# Mutational analysis of an antibody Fv against an Okeania DUF4351 protein

The target was a DUF4351 domain-containing protein from an unclassified Okeania, possibly a single domain of it.

Target sequence: MSPEELEIVENRGIAMQDERGRIAYAEEQGEARGEAKGRLNQAIALVKLLIIQRFGEVSEDISSQIEGLPLADVEDLVKAFLSFNSLQDLESWLQERLI

Starting Fv: VH: QVQLQQSGPGLVKPSGTLSLTCAVSGASISSLAIWSWVRQSPGRGLEWIGGILNSDKTFYSPSLKSRVTMSVDQPKNQFSLHLTSVTAADTAVYYCARREYFSSYWGQGTLVTVSS VL: DIQLTQSPSSLSVSVGDRVTITCRASQAIDYRLAWYQQKPGKAPKLLLYAADILASGVPSRFSGSGSGTDFTLTISSLQPEDFATYYCQHINGLVFFGGGTKVEIK

Predicted complex (target, then binder):
Amino acid sequence: MSPEELEIVENRGIAMQDERGRIAYAEEQGEARGEAKGRLNQAIALVKLLIIQRFGEVSEDISSQIEGLPLADVEDLVKAFLSFNSLQDLESWLQERLI
Amino acid sequence: QVQLQQSGPGLVKPSGTLSLTCAVSGASISSLAIWSWVRQSPGRGLEWIGGILNSDKTFYSPSLKSRVTMSVDQPKNQFSLHLTSVTAADTAVYYCARREYFSSYWGQGTLVTVSS
Amino acid sequence: DIQLTQSPSSLSVSVGDRVTITCRASQAIDYRLAWYQQKPGKAPKLLLYAADILASGVPSRFSGSGSGTDFTLTISSLQPEDFATYYCQHINGLVFFGGGTKVEIK
Repeated sequence: MSPEELEIVENRGIAMQDERGRIAYAEEQGEARGEAKGRLNQAIALVKLLIIQRFGEVSEDISSQIEGLPLADVEDLVKAFLSFNSLQDLESWLQERLI
Repeated sequence: QVQLQQSGPGLVKPSGTLSLTCAVSGASISSLAIWSWVRQSPGRGLEWIGGILNSDKTFYSPSLKSRVTMSVDQPKNQFSLHLTSVTAADTAVYYCARREYFSSYWGQGTLVTVSS
Repeated sequence: DIQLTQSPSSLSVSVGDRVTITCRASQAIDYRLAWYQQKPGKAPKLLLYAADILASGVPSRFSGSGSGTDFTLTISSLQPEDFATYYCQHINGLVFFGGGTKVEIK
């Protein structure tokens, strides 16, 4: 294979890898979003279970507020939950996220 | 389904008081939310006026704090805005809103014109 | 006191275009940023909150990214109903809005 022929093959390979890179990046973004949503749903389910076991059923209002939290806030809630003595502490914690 | 219905006069004289009411249906005014007023003047963006948390704690925009009050009427499931000493600069579309972390419900908007 | 600076202030685009709008906070605000859409004569509608979480009923062509100070709203393929003004918002006791970005038909 001549140097010129090798250069043509390498340039076609680079172009093909650029297209694969764009496709793979798009797929990675879609998978990352799906994994993040899955982790959020699992964390919400776990924290709701903890709340119910400790304090009993919660109002639909409280349940919907928890379901709307981003993952970082759900993780913070799990940490703060160890210090709660009542549902009022949970409500106060949720209210702080509104302001 | 939560709905917010605004009422109040659309014309206010300079130096007078702008007064608007927001009637809430489909949710309690006592729910975990902030009940807010936002305005939008012609050709300008959105400006937050203030809000009420749990029918008790109020938060006001620093630029309007000296002229604004808000109140809740729990039996009627309503909240209200009062803005005193109005000028032409207060001419705007006024919105009431219910704000949660993940959702936001808005009234229909009221154009209030400050004019003689 | 926090300032939100949106750019561009307006843009002219065609149906099918990819649209990117930026919002920059004057100081770090973590992921505490929301995006609203407003059509003429209508109240604003929540699109995204916590920087990248879609509100209920919002089409997946809308996405958000960023943390700290620099945030973006992306519309992957603009539809006719997406011509509107877009606002970013931050809440920290007080409420701060960006200046808005008007997305117009070319």

Residues of the antibody's heavy and light chains are marked HC and LC and numbered sequentially along each chain; unmarked residues belong to the target. The site comprised a helical stretch from D61 to G68, the L69–P70 loop with D73 beyond it, and the C-terminal segment from L94 to I99. All structures and binding effects were computed, not measured.

## 1. HC L53->A/N54->S/Y101->F

Introducing HC L53->A/N54->S/Y101->F lowered predicted binding. In CDR-H2, HC L53 had rested against Q95 and L98, while HC N54 grazed Q95. In CDR-H3, HC Y101 had contacted G68, L69, P70 and R97 and hydrogen-bonded to D73. The candidate could not be placed reliably, and no single mutation could be blamed.

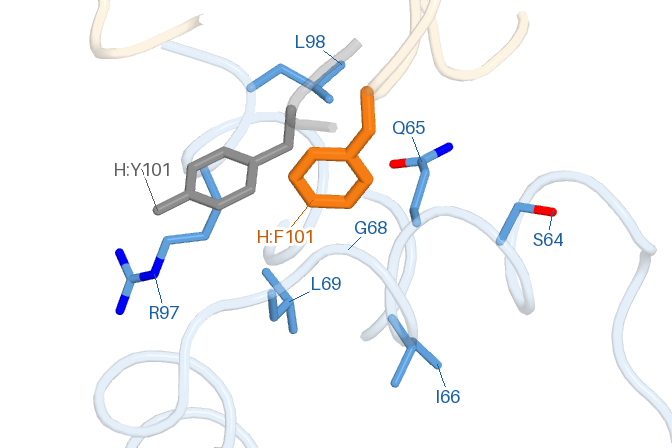
HC Y101->F near G68, L69 and R97, with the old side chain gray, the new one orange and target residues blue. Each close-up shows one of several predicted models, with close polar atoms joined by dashes; the text follows the consensus of the predictions, so the two can differ.

## 2. HC S31->G/R99->Y/F102->Y

The HC S31->G/R99->Y/F102->Y change seemed to hurt in the model. HC S31 (CDR-H1) and HC R99 (CDR-H3) had only brushed D61 and L98, respectively, whereas HC F102 (CDR-H3) lay against S64, Q65 and G68. No dependable binding geometry emerged, leaving the cause unresolved.

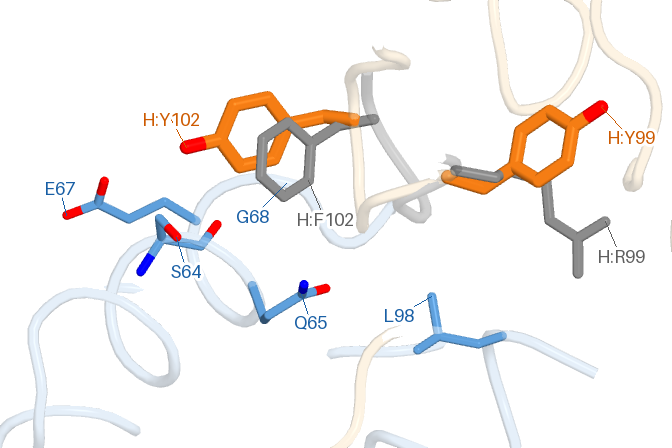
HC F102->Y/R99->Y overlaid on the earlier design's pose, near S64, Q65, G68 and L98.

## 3. HC E100->T

For HC E100->T, the model expected binding to rise sharply. The CDR-H3 glutamate had sat close to the equally negative D61; the neutral threonine settled against Q65, probably relieving that repulsion. LC R32 and LC G93 gained hydrogen bonds to the backbones of R97 and I99, respectively, although LC I91 left I99. This became the best design so far.

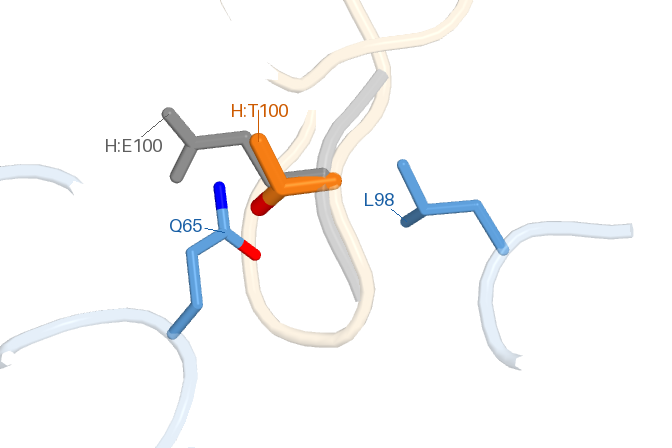
HC E100->T beside Q65 and L98.

## 4. HC L32->I

The predicted consequence of HC L32->I was strengthened binding. This CDR-H1 residue kept its backbone hydrogen bonds to D61 and Q65 and its packing against Q65, L94 and Q95, but traded L98 for D61, I62 and E91. The differently branched isoleucine apparently fitted better between the helices. HC I34 and LC I91 also picked up I99, and the mutation was retained.

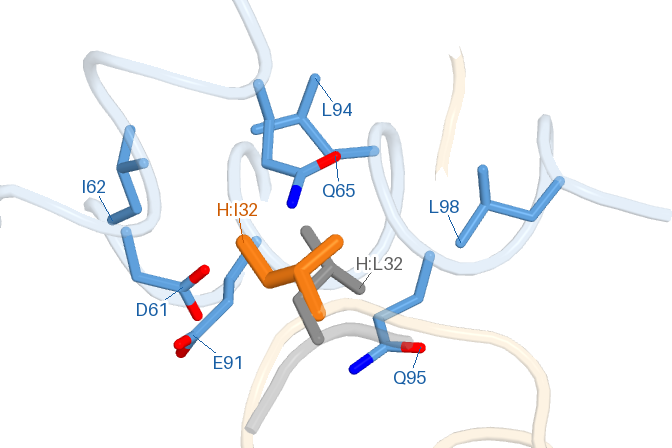
HC L32->I among D61, I62, Q65, E91, L94 and Q95.

## 5. HC Y101->F/LC Y31->R

With HC Y101->F/LC Y31->R in place, predicted binding was weaker than for the best design so far. HC Y101 now lay against L69, R97 and L98 and hydrogen-bonded to the L94 backbone; phenylalanine kept the packing but not the bond. LC Y31 (CDR-L1) had covered P70, A72 and D73 and hydrogen-bonded to D73, whereas arginine found no lasting partner. Either loss could have mattered.

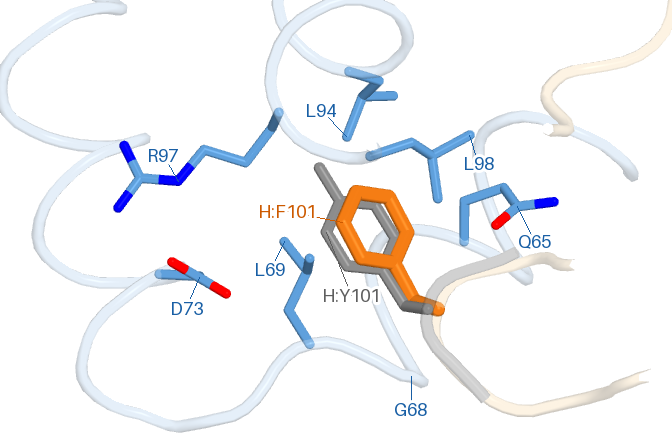
HC Y101->F near L69, L94, R97 and L98.

## 6. HC F102->N

Introducing HC F102->N greatly lowered predicted binding. Asparagine stayed against G68 and hydrogen-bonded to the S64 backbone, but gave up the ring's packing against S64 and Q65. HC I32 lost its hold on D61 and I62. In this design, a new salt bridge between HC R98 and D61 apparently could not compensate.

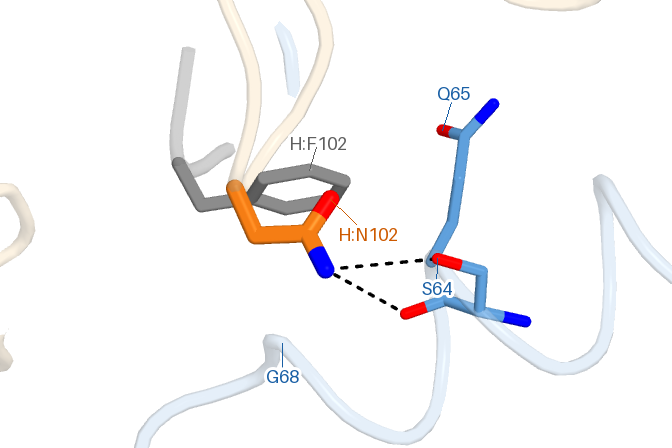
HC F102->N beside S64, Q65 and G68.

## 7. HC Y101->N

The HC Y101->N change seemed to hurt modelled binding badly, and the candidate had no trustworthy pose. A small polar amide was probably a poor substitute for a ring against L69, L98 and the aliphatic stem of R97.

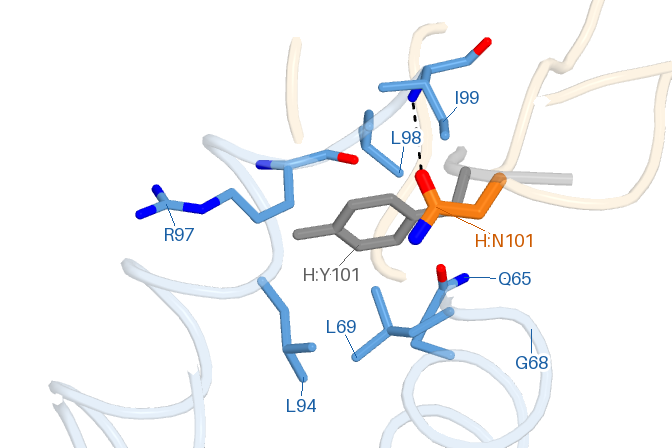
HC Y101->N near L69, L94, R97 and L98.

## 8. LC Y31->N

For LC Y31->N, the model expected binding to fall steeply. Asparagine kept neither the tyrosine's packing over P70, A72 and D73 nor its hydrogen bond to D73, and LC I91 lost I99. Tyrosine probably suited this patch by offering a flat surface for proline and alanine, and a hydroxyl for aspartate.

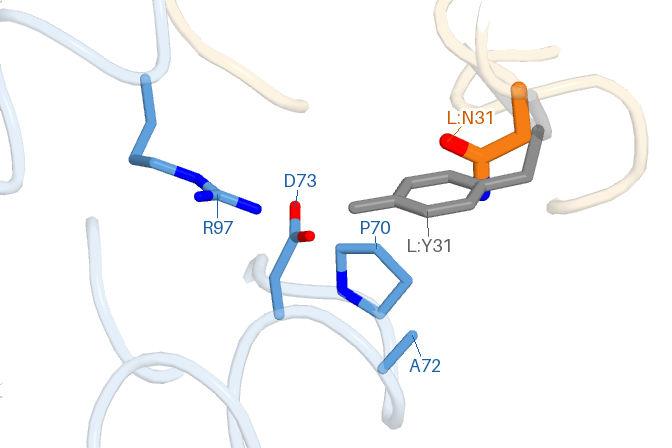
LC Y31->N beside P70, A72 and D73.

## 9. HC S31->H/Y101->N/F102->N

The predicted consequence of HC S31->H/Y101->N/F102->N was greatly weakened binding. HC H31 remained peripheral, near D61. HC N101 and HC N102 hydrogen-bonded to the backbones of Q65 and S64, respectively, but the former abandoned L69, R97 and L98, and HC I32 again released D61 and I62. The result agreed with both single asparagine candidates.

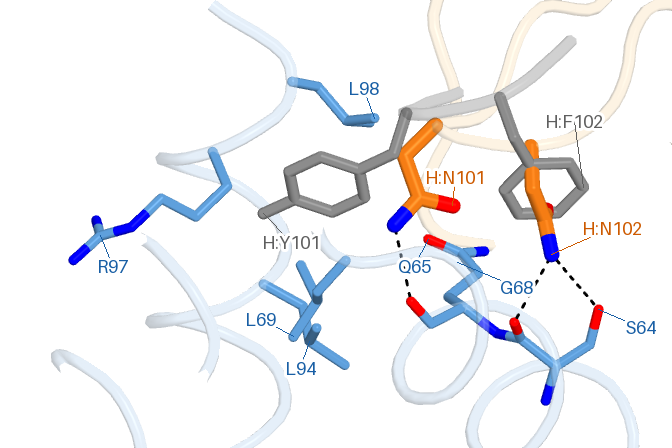
HC Y101->N/F102->N near S64, Q65, G68, L69 and L98.

## 10. LC R32->L

With LC R32->L in place, predicted binding was far weaker than for the best design so far, and the complex could not be modelled with confidence. The CDR-L1 arginine had been close to the similarly charged R97, so the contacts did not explain the loss. Its ability to hydrogen-bond to the target's C-terminal backbone, seen in candidate 3, may have mattered.

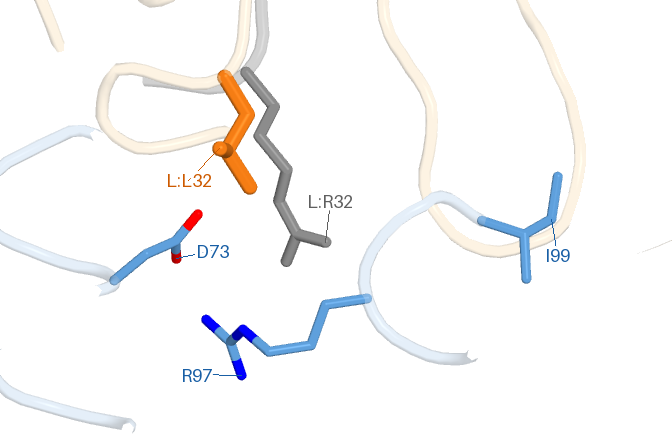
LC R32->L overlaid on the earlier design's pose, near D73, R97 and I99.

## 11. HC I32->H/K57->Y/LC Y49->S

Introducing HC I32->H/K57->Y/LC Y49->S sharply lowered predicted binding. The mutations replaced the isoleucine nestled between the helices, the CDR-H2 lysine that formed a salt bridge with E96, and the framework tyrosine that hydrogen-bonded to the G68 backbone. No reliable pose resulted, and their effects could not be separated.

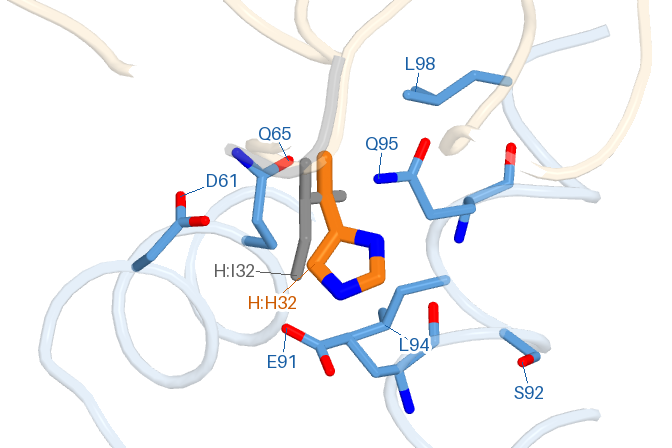
HC I32->H overlaid on the earlier design's pose, near D61, Q65, E91, L94 and Q95.

## 12. HC R99->L

The HC R99->L change seemed to hurt severely in the model, leaving the binding geometry uncertain. The arginine had hydrogen-bonded to the L98 backbone, which a leucine side chain cannot do. Losing that bond, or the arginine's support of CDR-H3, may have been responsible.

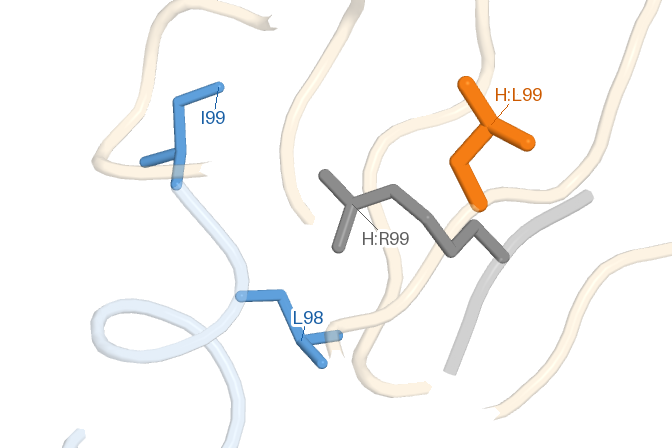
HC R99->L overlaid on the earlier design's pose, near L98 and I99.

## 13. HC Y101->V

For HC Y101->V, the model expected a large fall in binding. Valine touched only L69, forfeiting R97, L98 and the hydrogen bond to L94, while HC I32 and HC I34 also lost packing. Although hydrophobic, it was probably too short to bridge L69 and the C-terminal helix.

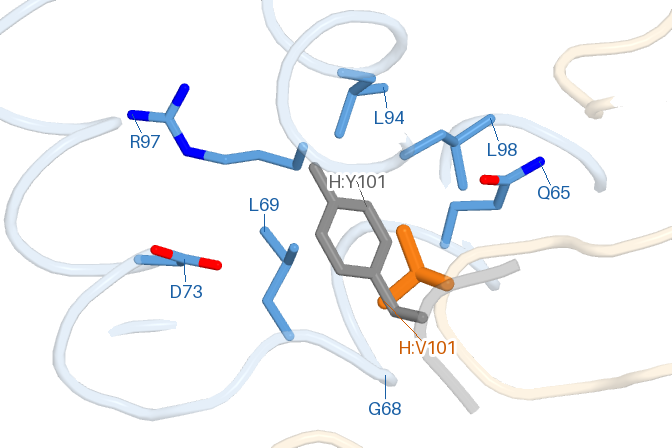
HC Y101->V near L69, L94, R97 and L98.

## 14. HC N54->S/S103->E/LC I53->Q

The predicted consequence of HC N54->S/S103->E/LC I53->Q was strengthened binding. HC S54 formed a backbone hydrogen bond with Q95, which the asparagine had merely skimmed. HC position 103 (CDR-H3) stayed clear of the target, and LC position 53 (CDR-L2) exchanged packing against P70 for a glancing contact with L40. HC I32 lost its hydrogen bond to Q65. These mixed changes did not clearly explain the gain, and all three mutations were carried forward.

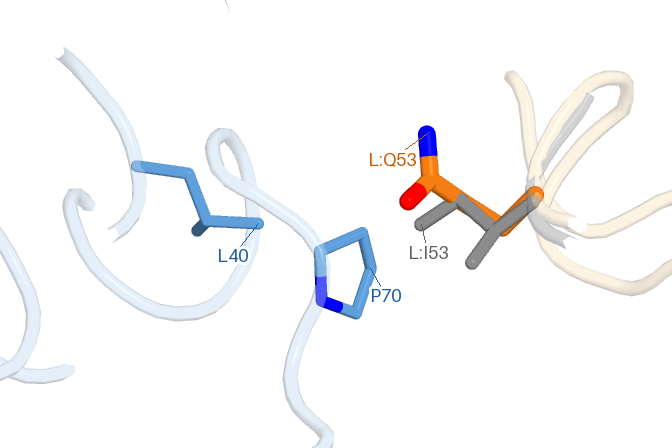
LC I53->Q near L40 and P70.

## 15. HC S55->P/Y101->I

With HC S55->P/Y101->I in place, predicted binding was stronger than for the best design so far. In CDR-H2, proline gave up the serine's backbone hydrogen bond to Q95. HC I101 left L94 and L98 but lay against Q65, G68, L69 and R97, with a backbone hydrogen bond to Q65. HC I32 regained its bond to Q65, while HC R99 lost its bond to L98. Isoleucine may have supplied the reach that valine lacked, but neither mutation was tested alone. Both were retained.

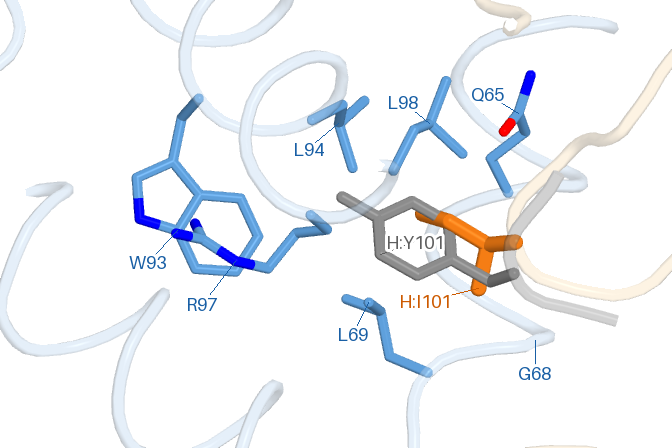
HC Y101->I among Q65, G68, L69 and R97.

## 16. HC F102->N

Introducing HC F102->N now left predicted binding essentially intact. As in candidate 6, asparagine hydrogen-bonded to the S64 backbone, HC R98 paired with D61, and HC I32 lost its bond to D61. This time HC I32 gained packing against I62 while losing it against Q65. The ring's value apparently depended on its surroundings, perhaps because HC I101 now also covered Q65 and G68. Phenylalanine was kept.

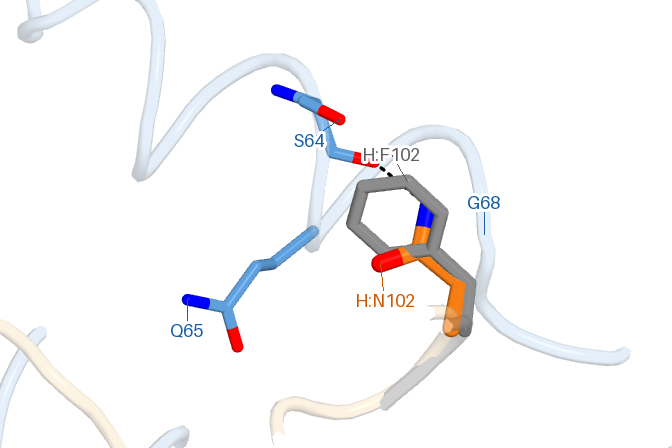
HC F102->N beside S64, Q65 and G68.

## 17. HC P55->V

The HC P55->V change seemed to do little in the model. Neither residue made lasting contact with the target, which probably explained the tolerance. New contacts from HC I34 to L98 and from HC S54 to Q95 brought no evident benefit, and proline was kept.

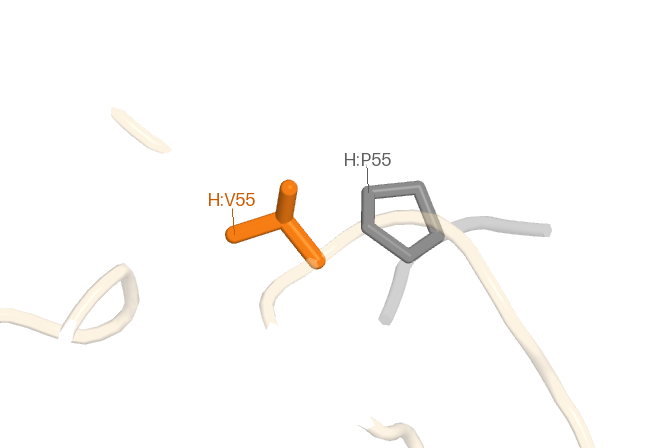
HC P55->V, with no target residue close enough to be drawn.

## Final design and requirements of the target

Candidate 15 was the best overall, carrying HC L32->I/N54->S/S55->P/E100->T/Y101->I/S103->E/LC I53->Q. It was predicted to bind far better than the starting Fv, with a confidently modelled interface.

Final Fv: VH: QVQLQQSGPGLVKPSGTLSLTCAVSGASISSIAIWSWVRQSPGRGLEWIGGILSPDKTFYSPSLKSRVTMSVDQPKNQFSLHLTSVTAADTAVYYCARRTIFESYWGQGTLVTVSS VL: DIQLTQSPSSLSVSVGDRVTITCRASQAIDYRLAWYQQKPGKAPKLLLYAADQLASGVPSRFSGSGSGTDFTLTISSLQPEDFATYYCQHINGLVFFGGGTKVEIK

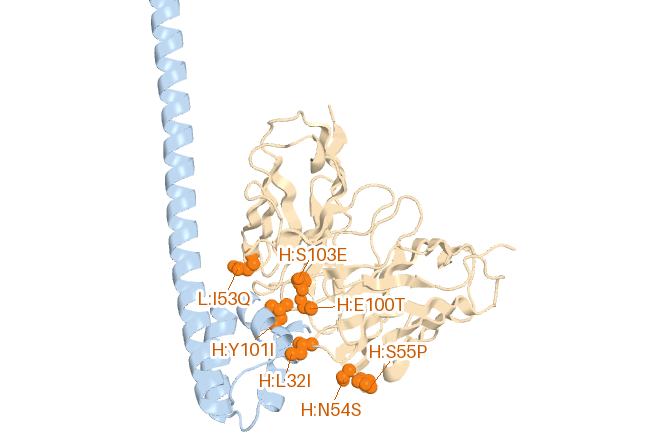
The final complex, with the target pale blue, the binder pale orange and side chains differing from the start as orange spheres.

Around D61 and Q65, the predictions favored isoleucine at HC 32, a neutral threonine at HC 100 and a sizeable hydrophobic residue at HC 101, reaching L69 and R97. Phenylalanine at HC 102 covered S64 to G68, although its importance varied with context. They also favored tyrosine at LC 31, over P70 and D73, and arginines at HC 99 and LC 32, the latter ultimately hydrogen-bonding to the I99 backbone.

Other contacts were never tested in isolation: the hydrophobic HC L53, HC F59 and LC I91 around I99, the salt bridge from HC K57 to E96, and the hydrogen bond from LC Y49 to G68. The predictions argued against an acidic residue facing D61, a short side chain at HC 101 or LC 31, and leucine in place of either arginine.